# Side-chain swaps in a nanobody against a DUF4325 protein

The target was a DUF4325 domain-containing protein from Pseudomonadota, and the sequence used may represent just one domain of it.

Target sequence: MEYSGNIMTNQKIITVVKDYSKSPYGRYSNEVQAGEEDTTGERFRKELLEPALHQYDYVIVDLTGYNRYARSFIDEAFGGLISSGAFTLHDLQQKLSYRHDDLPSIVELIRSRIEWAEEMRHIE

The site lay mainly along the target's C-terminal helix, where charged side chains surround a few hydrophobic ones. The binder was a nanobody (VHH).

Starting binder sequence: QLQLVESGGGLVQAGGSMRLSCAASGSLSGRATGWHRQAPGKQRELVAAIFTDETKYDDSVKGRFTISRDNTKNTVYLQMNSLKVEDTAVYYCARRASLRTDEEYWGQGTQVTVSS

The predicted pose of the binder on its target:
Amino acid sequence: MEYSGNIMTNQKIITVVKDYSKSPYGRYSNEVQAGEEDTTGERFRKELLEPALHQYDYVIVDLTGYNRYARSFIDEAFGGLISSGAFTLHDLQQKLSYRHDDLPSIVELIRSRIEWAEEMRHIE
Amino acid sequence: QLQLVESGGGLVQAGGSMRLSCAASGSLSGRATGWHRQAPGKQRELVAAIFTDETKYDDSVKGRFTISRDNTKNTVYLQMNSLKVEDTAVYYCARRASLRTDEEYWGQGTQVTVSS
């Protein structure tokens, strides 16, 4: 295993539009209307992202291919990693990266929501 | 190194209003600042927090309390309206030292007493 953090054998890439939904929406699964697909941040986090973070040394989330992620989705998908008690910011700095090849603002939004969740984790 | 000093507490009748101030010896931007309270015989609880321009409130004070910040004065405020006897507590402001540590700065506290 290499020192540089470019771990080649125990890495996972999650491509949101391919592995989850072409247009994810919503915060909580219990708010999904009857008959609609659950594409919420809660489901993404619980079913894809948290399991991957527990199974792999490093996880990359590629958000490219969709440009209209709501803040509530991002809060629950990424901030929820910390606010649920599963991870700290230090853990995520070692295990998680995220990208959007077209919109730097999405990457900044994710970073800010993770930071908010960490601030709230400590201050409570 | 950062020092926090609360002021503005005192005695107030139920239904009244009071504003608490938390003056900091340095900048409060960049980290969350929170107001906590501890009533006799109870555990300390978060009342309100502010980070950047975003706020969080305990359910028991929503609609009655407002947290705000004046970065030019390095001061965070807690405006308390429609005060209830149950709001009687020592109020503390607190701030995390950095994202890299769990170290916190706390003020000495200011007493708020709400009489019926």
């Amino acid at each position: 295993m290499e020192y540089s953090g470019n771990i080649m054998t125990n890495q996972k890439i999650i491509t949101v539009v391919k592995d989850y939904s072409k247009s994810p929406y919503g915060r909580y699964s219990n708010e999904v209307q009857a008959g609609e697909e659950d594409t919420t941040g809660e489901r993404f986090r619980k079913e894809l992202l948290e399991p991957a973070l527990h199974q792999y040394d490093y996880v990359i989330v590629d958000l490219t291919g969709y440009n209209r992620y709501a803040r509530s989705f991002i809060d629950e998908a990424f901030g929820g990693l910390i606010s649920s008690g599963a991870f700290t910011l230090h853990d995520l700095q070692q295990k998680l990266s995220y990208r959007h090849d077209d919109l730097p603002s999405i990457v900044e939004l994710i970073r800010s929501r993770i930071e908010w969740a960490e601030e709230m984790r400590h201050i409570e | 190194q950062l020092q926090l000093v609360e002021s503005g507490g005192g005695l107030v009748q139920a239904g009244g209003s009071m504003r608490l101030s938390c003056a900091a010896s340095g900048s409060l931007s960049g980290r969350a600042t929170g107001w906590h309270r501890q009533a006799p015989g109870k555990q300390r609880e978060l009342v309100a927090a502010i980070f950047t321009d975003e706020t969080k409130y305990d359910d028991s004070v929503k609609g009655r309390f407002t947290i705000s910040r004046d970065n030019t004065k390095n001061t965070v405020y807690l405006q308390m309206n429609s005060l209830k006897v149950e709001d009687t507590a020592v109020y503390y402001c607190a701030r995390r030292a950095s994202l890299r540590t769990d170290e916190e700065y706390w003020g000495q506290g200011t007493q708020v007493t709400v009489s019926s």

Target residues E115, E118, E119 and the terminal E124 supplied the site's negative charge, and R71, R111, R113 and R121 its positive charge. Among them lay W116, M120, H122 and I123. Numbering runs sequentially along each chain and follows no antibody scheme.

All structures and binding outcomes here were predicted by computer, not measured. Each mutant was made from, and compared with, the best design up to that point, called the parent.

## E54->R

With E54->R in CDR2, the binder was predicted to underperform the parent. Binder E54 had formed salt bridges with target R71 and R113 and rested against W116. The mutant could not be placed reliably on the target, but an arginine here would presumably turn attraction to those arginines into repulsion.

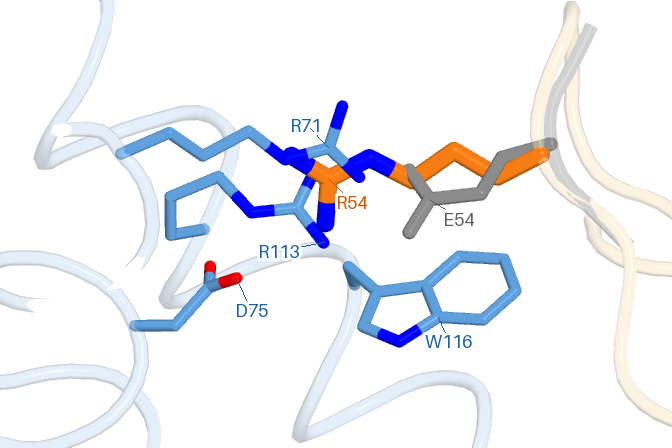
E54->R overlaid on the parent's pose, with the old side chain gray, the new one orange, and target R71, D75, R113 and W116 blue. Dashes in these pictures mark polar contacts in a single prediction; the text follows the consensus of the predictions, so the two can differ.

## F51->M

The binder with F51->M in CDR2 fell short of the parent in predicted binding. The phenylalanine ring had lain against target E115, W116 and E119. No dependable structure emerged for the mutant, though a flexible methionine may cover that helical surface less well than a flat ring.

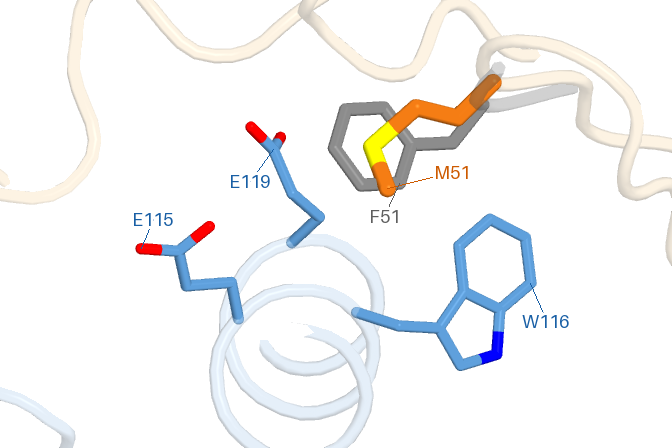
F51->M beside target E115, W116 and E119.

## R96->Y

The computed effect of R96->Y, in CDR3, was a reduction in binding. Binder R96 had made a salt bridge to target E118, hydrogen-bonded to its backbone and touched H122, while sitting near the like-charged R121. Tyrosine's position was uncertain, but its bulky ring may have fitted this polar spot poorly.

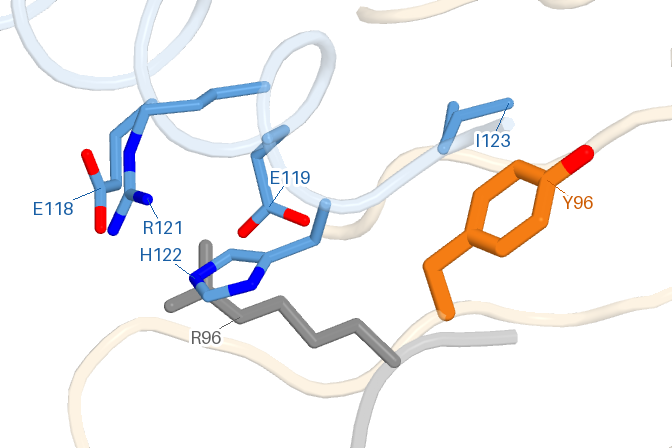
R96->Y among target E118, E119, R121, H122 and I123.

## R31->Y

R31->Y, in CDR1, made predicted binding weaker. The binder's arginine had paired with target E115 and E119, two acids one helical turn apart. Neutral tyrosine cannot form salt bridges, which may account for the decline, although the mutant's own contacts were unresolved.

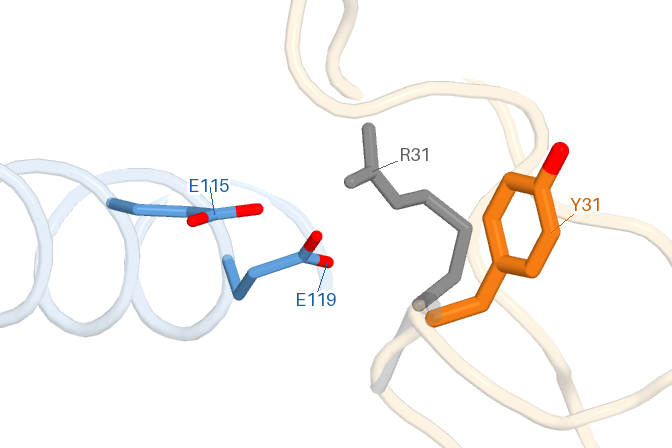
R31->Y overlaid on the parent's pose, near target E115 and E119.

## R96->L

R96->L, when placed in the parent, shifted modelled binding unfavorably. A leucine side chain has no polar group to replace arginine's bonds to target E118. The model gave no trustworthy arrangement, but a purely hydrophobic residue probably suited these charged surroundings badly.

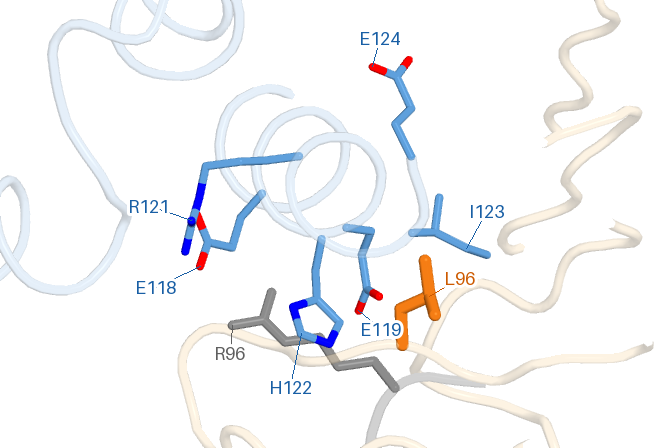
R96->L overlaid on the parent's pose, with target residues including E118, E119, R121 and H122.

## E54->Q

With E54->Q in place, the binder appeared in the prediction to underperform the parent. Glutamine keeps nearly the shape of glutamate while removing its charge. Although the mutant's placement was uncertain, this suggested that the salt bridges to target R71 and R113 mattered beyond simply filling the space beside W116.

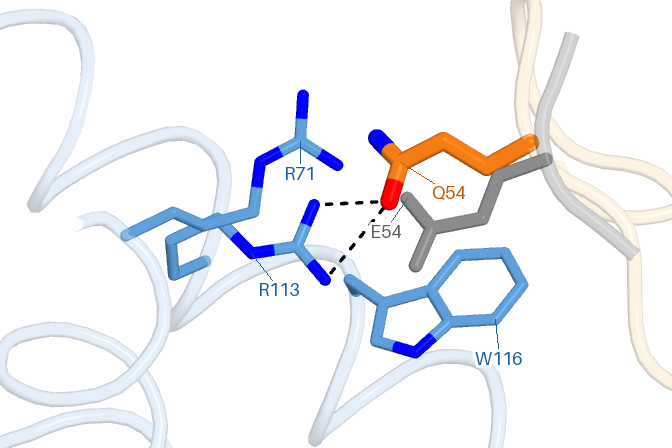
E54->Q beside target R71, R113 and W116.

## E104->L

The binder with E104->L in CDR3 was predicted to outbind the parent by a wide margin. Glutamate had leaned on target H122, whereas leucine met I123, a hydrophobic pairing that plausibly drove the gain.

Other contacts moved too. Binder A32 reached target I123, and binder R96 gained packing and a salt bridge with E119 while losing its packing against E118. Binder R31 lost both salt bridges. This mutant became the parent.

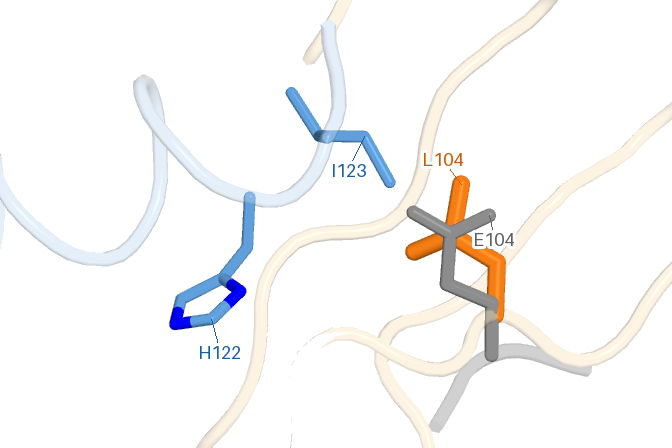
E104->L beside target H122 and I123.

## A32->L

The effect of A32->L, in CDR1, was a large reduction in predicted binding. Binder A32 had nestled against target E119 and I123, close enough for its backbone to hydrogen-bond to E119. Leucine probably needed more room than this allowed, though no reliable structure was available to confirm a clash.

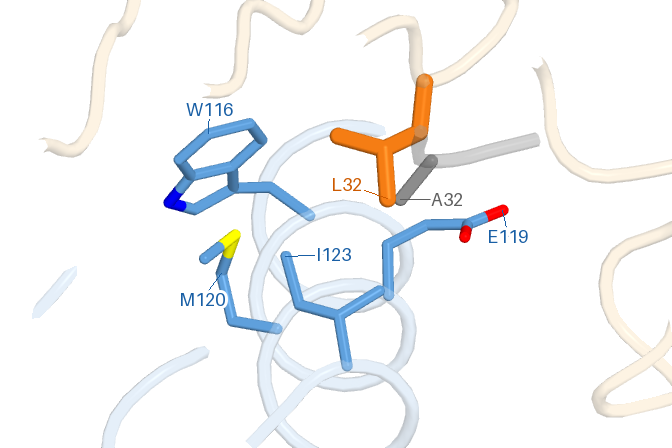
A32->L among target W116, E119, M120 and I123.

## R96->Q

R96->Q made computed binding much weaker. In this parent, binder R96 formed salt bridges with target E118 and E119 and a hydrogen bond with H122. The glutamine mutant had no well-defined pose, and its result suggested that being polar was not sufficient here.

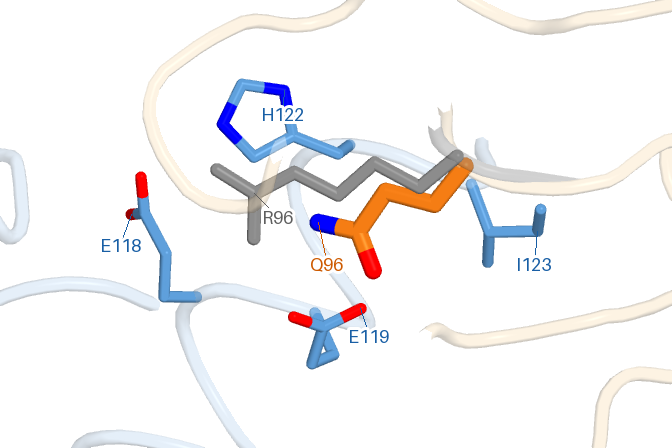
R96->Q overlaid on the parent's pose, near target E118, E119, H122 and I123.

## E54->L

E54->L, when placed in the parent, shifted predicted binding sharply for the worse. Leucine could in principle lie against target W116, but it offers no charge to R71 or R113. Its contacts could not be established, so the lost salt bridges remained the likely explanation.

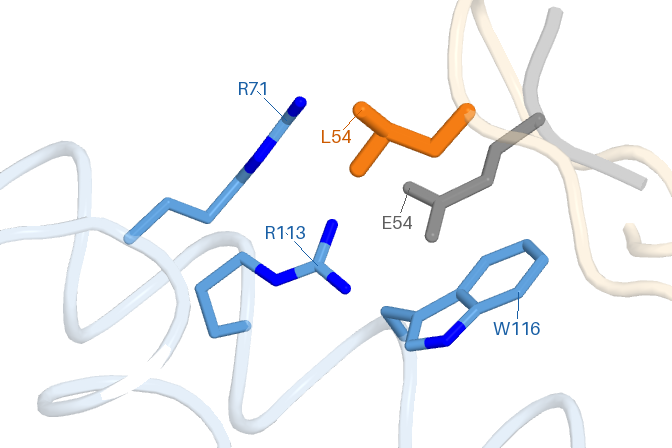
E54->L beside target R71, R113 and W116.

## D102->N

With D102->N in CDR3, the binder was expected to underperform the parent. Asparagine preserved aspartate's hydrogen bond and packing with target H122 but gave up its salt bridge to R121, the probable cost. Elsewhere, binder R31 regained a salt bridge to target E119, and framework residue L46 lost contact with target I123.

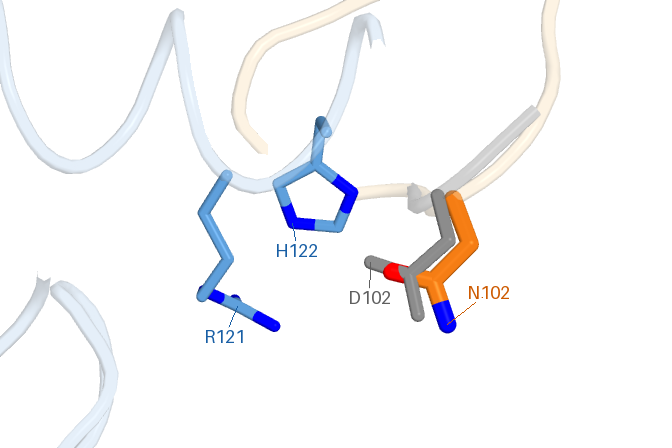
D102->N beside target R121 and H122.

## A32->D

The binder with A32->D fell far below the parent in modelled binding. Where alanine had fitted against target E119 and I123, aspartate would put extra bulk and a negative charge beside an acid and a hydrophobic side chain. Either could have hurt, and the uncertain structure did not distinguish them.

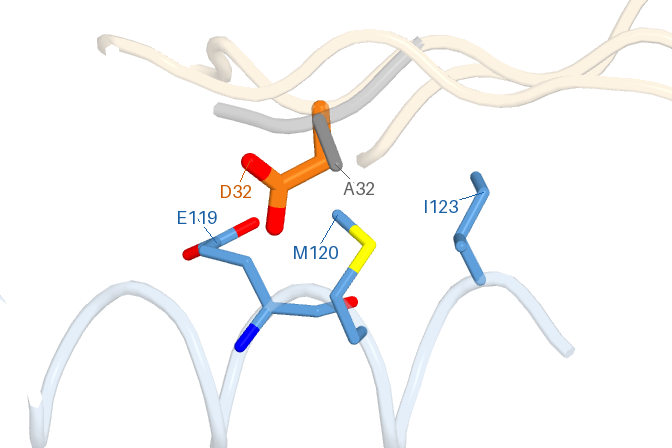
A32->D overlaid on the parent's pose, near target E119, M120 and I123.

## R96->H

The predicted effect of R96->H, judged against the parent, was an improvement. Histidine gave up the salt bridges to target E118 and E119, but hydrogen-bonded to E119 and stayed packed against E119 and H122. Those salt bridges were evidently dispensable. A compact polar ring may have offered a fit that tyrosine, leucine and glutamine lacked. The swap was carried forward with L104.

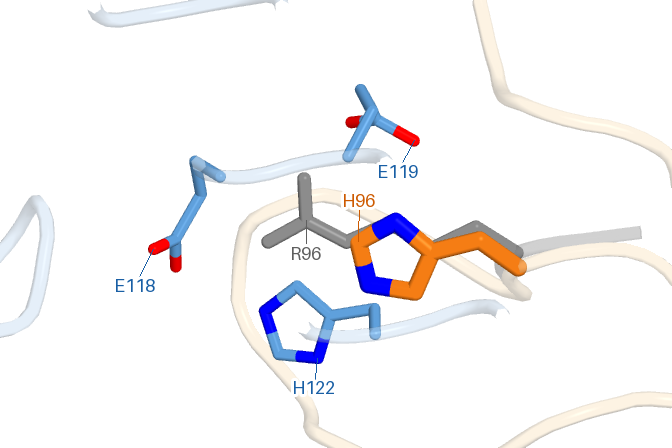
R96->H beside target E118, E119 and H122.

## A94->N

A94->N, in CDR3, made little difference to predicted binding. Alanine had only grazed target I123, whereas asparagine pressed against it and hydrogen-bonded to its backbone. However, binder L104 moved from target I123 to H122, so gain and loss may have cancelled. The parent kept A94.

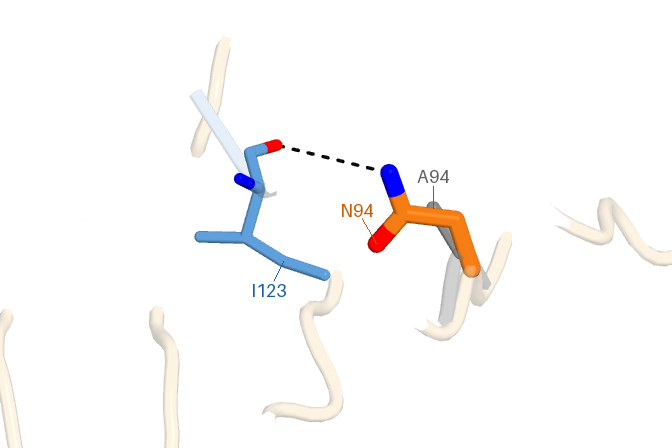
A94->N beside target I123.

## E54->Y

E54->Y, when placed in the parent, lowered computed binding greatly. Tyrosine is large and neutral, so it could not reproduce glutamate's salt bridges to target R71 and R113. No credible pose was obtained, and nothing suggested that an aromatic neighbor for target W116 could compensate.

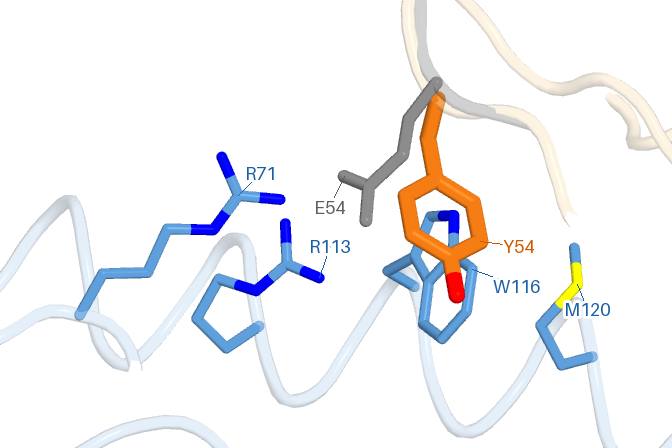
E54->Y overlaid on the parent's pose, near target R71, R113, W116 and M120.

## T52->K

With T52->K in CDR2, the binder was predicted to outbind the parent. Threonine had made no consistent contact with the target, while the longer lysine reached E115 and formed a salt bridge. That attraction apparently outweighed the nearby positive charge of target R111. K52 joined H96 and L104 in the parent.

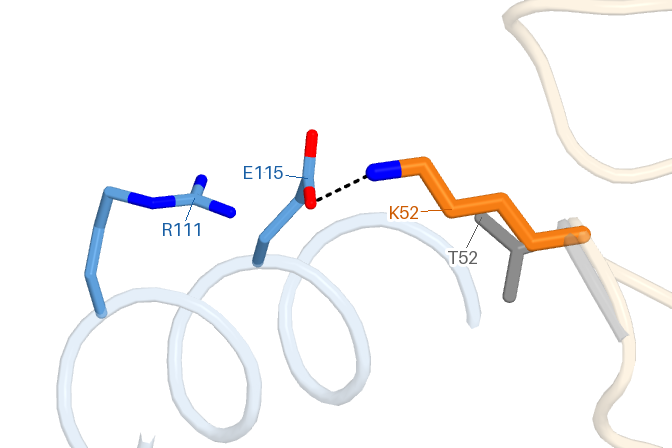
T52->K beside target R111 and E115.

## D102->F

The binder with D102->F underperformed the parent in the prediction. Phenylalanine traded the salt bridge to target R121 for packing against E118 and H122. Binder H96 also lost a hydrogen bond to H122, while binder R31 gained contact with E119. As with asparagine, neutral contacts seemed a poor substitute for the charge pair.

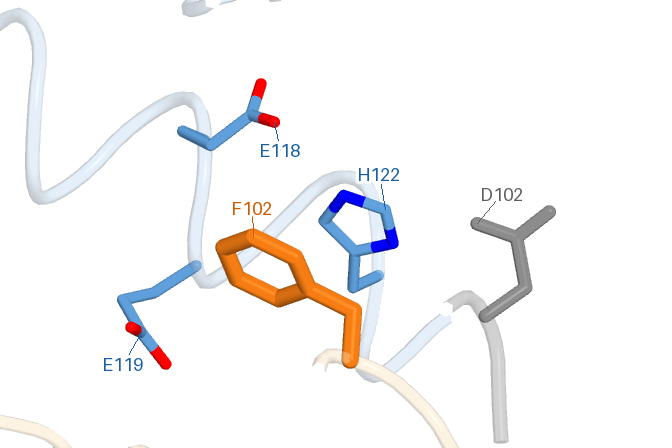
D102->F with the parent overlaid on the mutant's pose, near target E118, E119 and H122.

## L104->Y

The effect of L104->Y on modelled binding was a reduction. Tyrosine hydrogen-bonded to the backbone of target H122 but lacked leucine's contact with I123. Binder L99 gained contact with H122, yet binder A32 lost its packing against E119, H96 its hydrogen bond to E119, and D102 its salt bridge to R121. The larger side chain may have unsettled its neighbors.

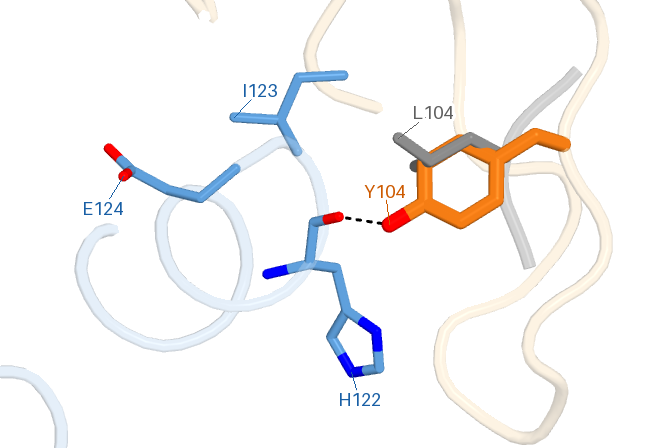
L104->Y beside target H122, I123 and E124.

## F51->M in a later parent

F51->M made predicted binding far weaker in this parent. Methionine touched the same target residues as phenylalanine, E115, W116 and E119, so those contacts alone did not explain the drop. Binder K52 lost its salt bridge to E115 as binder R31 gained one, and binder H96 gained packing against E119. The ring's shape and rigidity may have been what mattered.

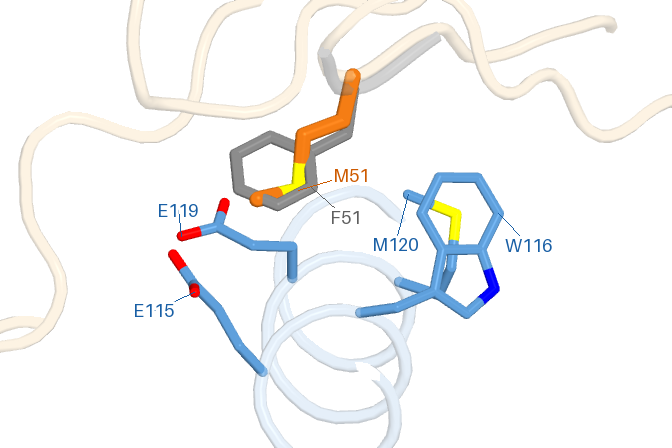
F51->M among target E115, W116, E119 and M120.

## The design with T52->K, R96->H and E104->L

The best design carried these three swaps and was predicted, with a confidently modelled interface, to bind far better than the starting nanobody.

Final binder sequence: QLQLVESGGGLVQAGGSMRLSCAASGSLSGRATGWHRQAPGKQRELVAAIFKDETKYDDSVKGRFTISRDNTKNTVYLQMNSLKVEDTAVYYCARHASLRTDELYWGQGTQVTVSS

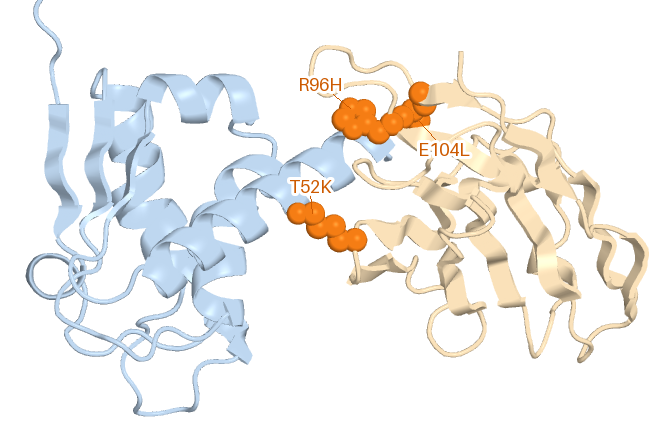
The final complex, with the target pale blue, the binder pale orange, and the side chains from T52->K, R96->H and E104->L as orange spheres.

## What this target wants from a binder

The predictions favored close packing along the target's last helix. Binder position 104 did best with leucine against target I123, ahead of glutamate or tyrosine. Position 51 preferred phenylalanine to methionine against E115, W116 and E119, and position 32 preferred a small alanine to leucine or aspartate.

Around this core, they favored complementary charges: binder E54 facing target R71 and R113, binder D102 facing R121, and binder K52 reaching E115. Arginine also did better than tyrosine at binder position 31. Position 96 was the exception to charge pairing, since histidine, hydrogen-bonded to target E119 and H122 in the final model, surpassed arginine.

By these predictions, the changes to avoid were removing the acid at 54 or 102, enlarging 32, giving up the ring at 51, and placing tyrosine, leucine or glutamine at 96. New contacts, as at 94, brought no assured benefit when existing ones were lost along the way.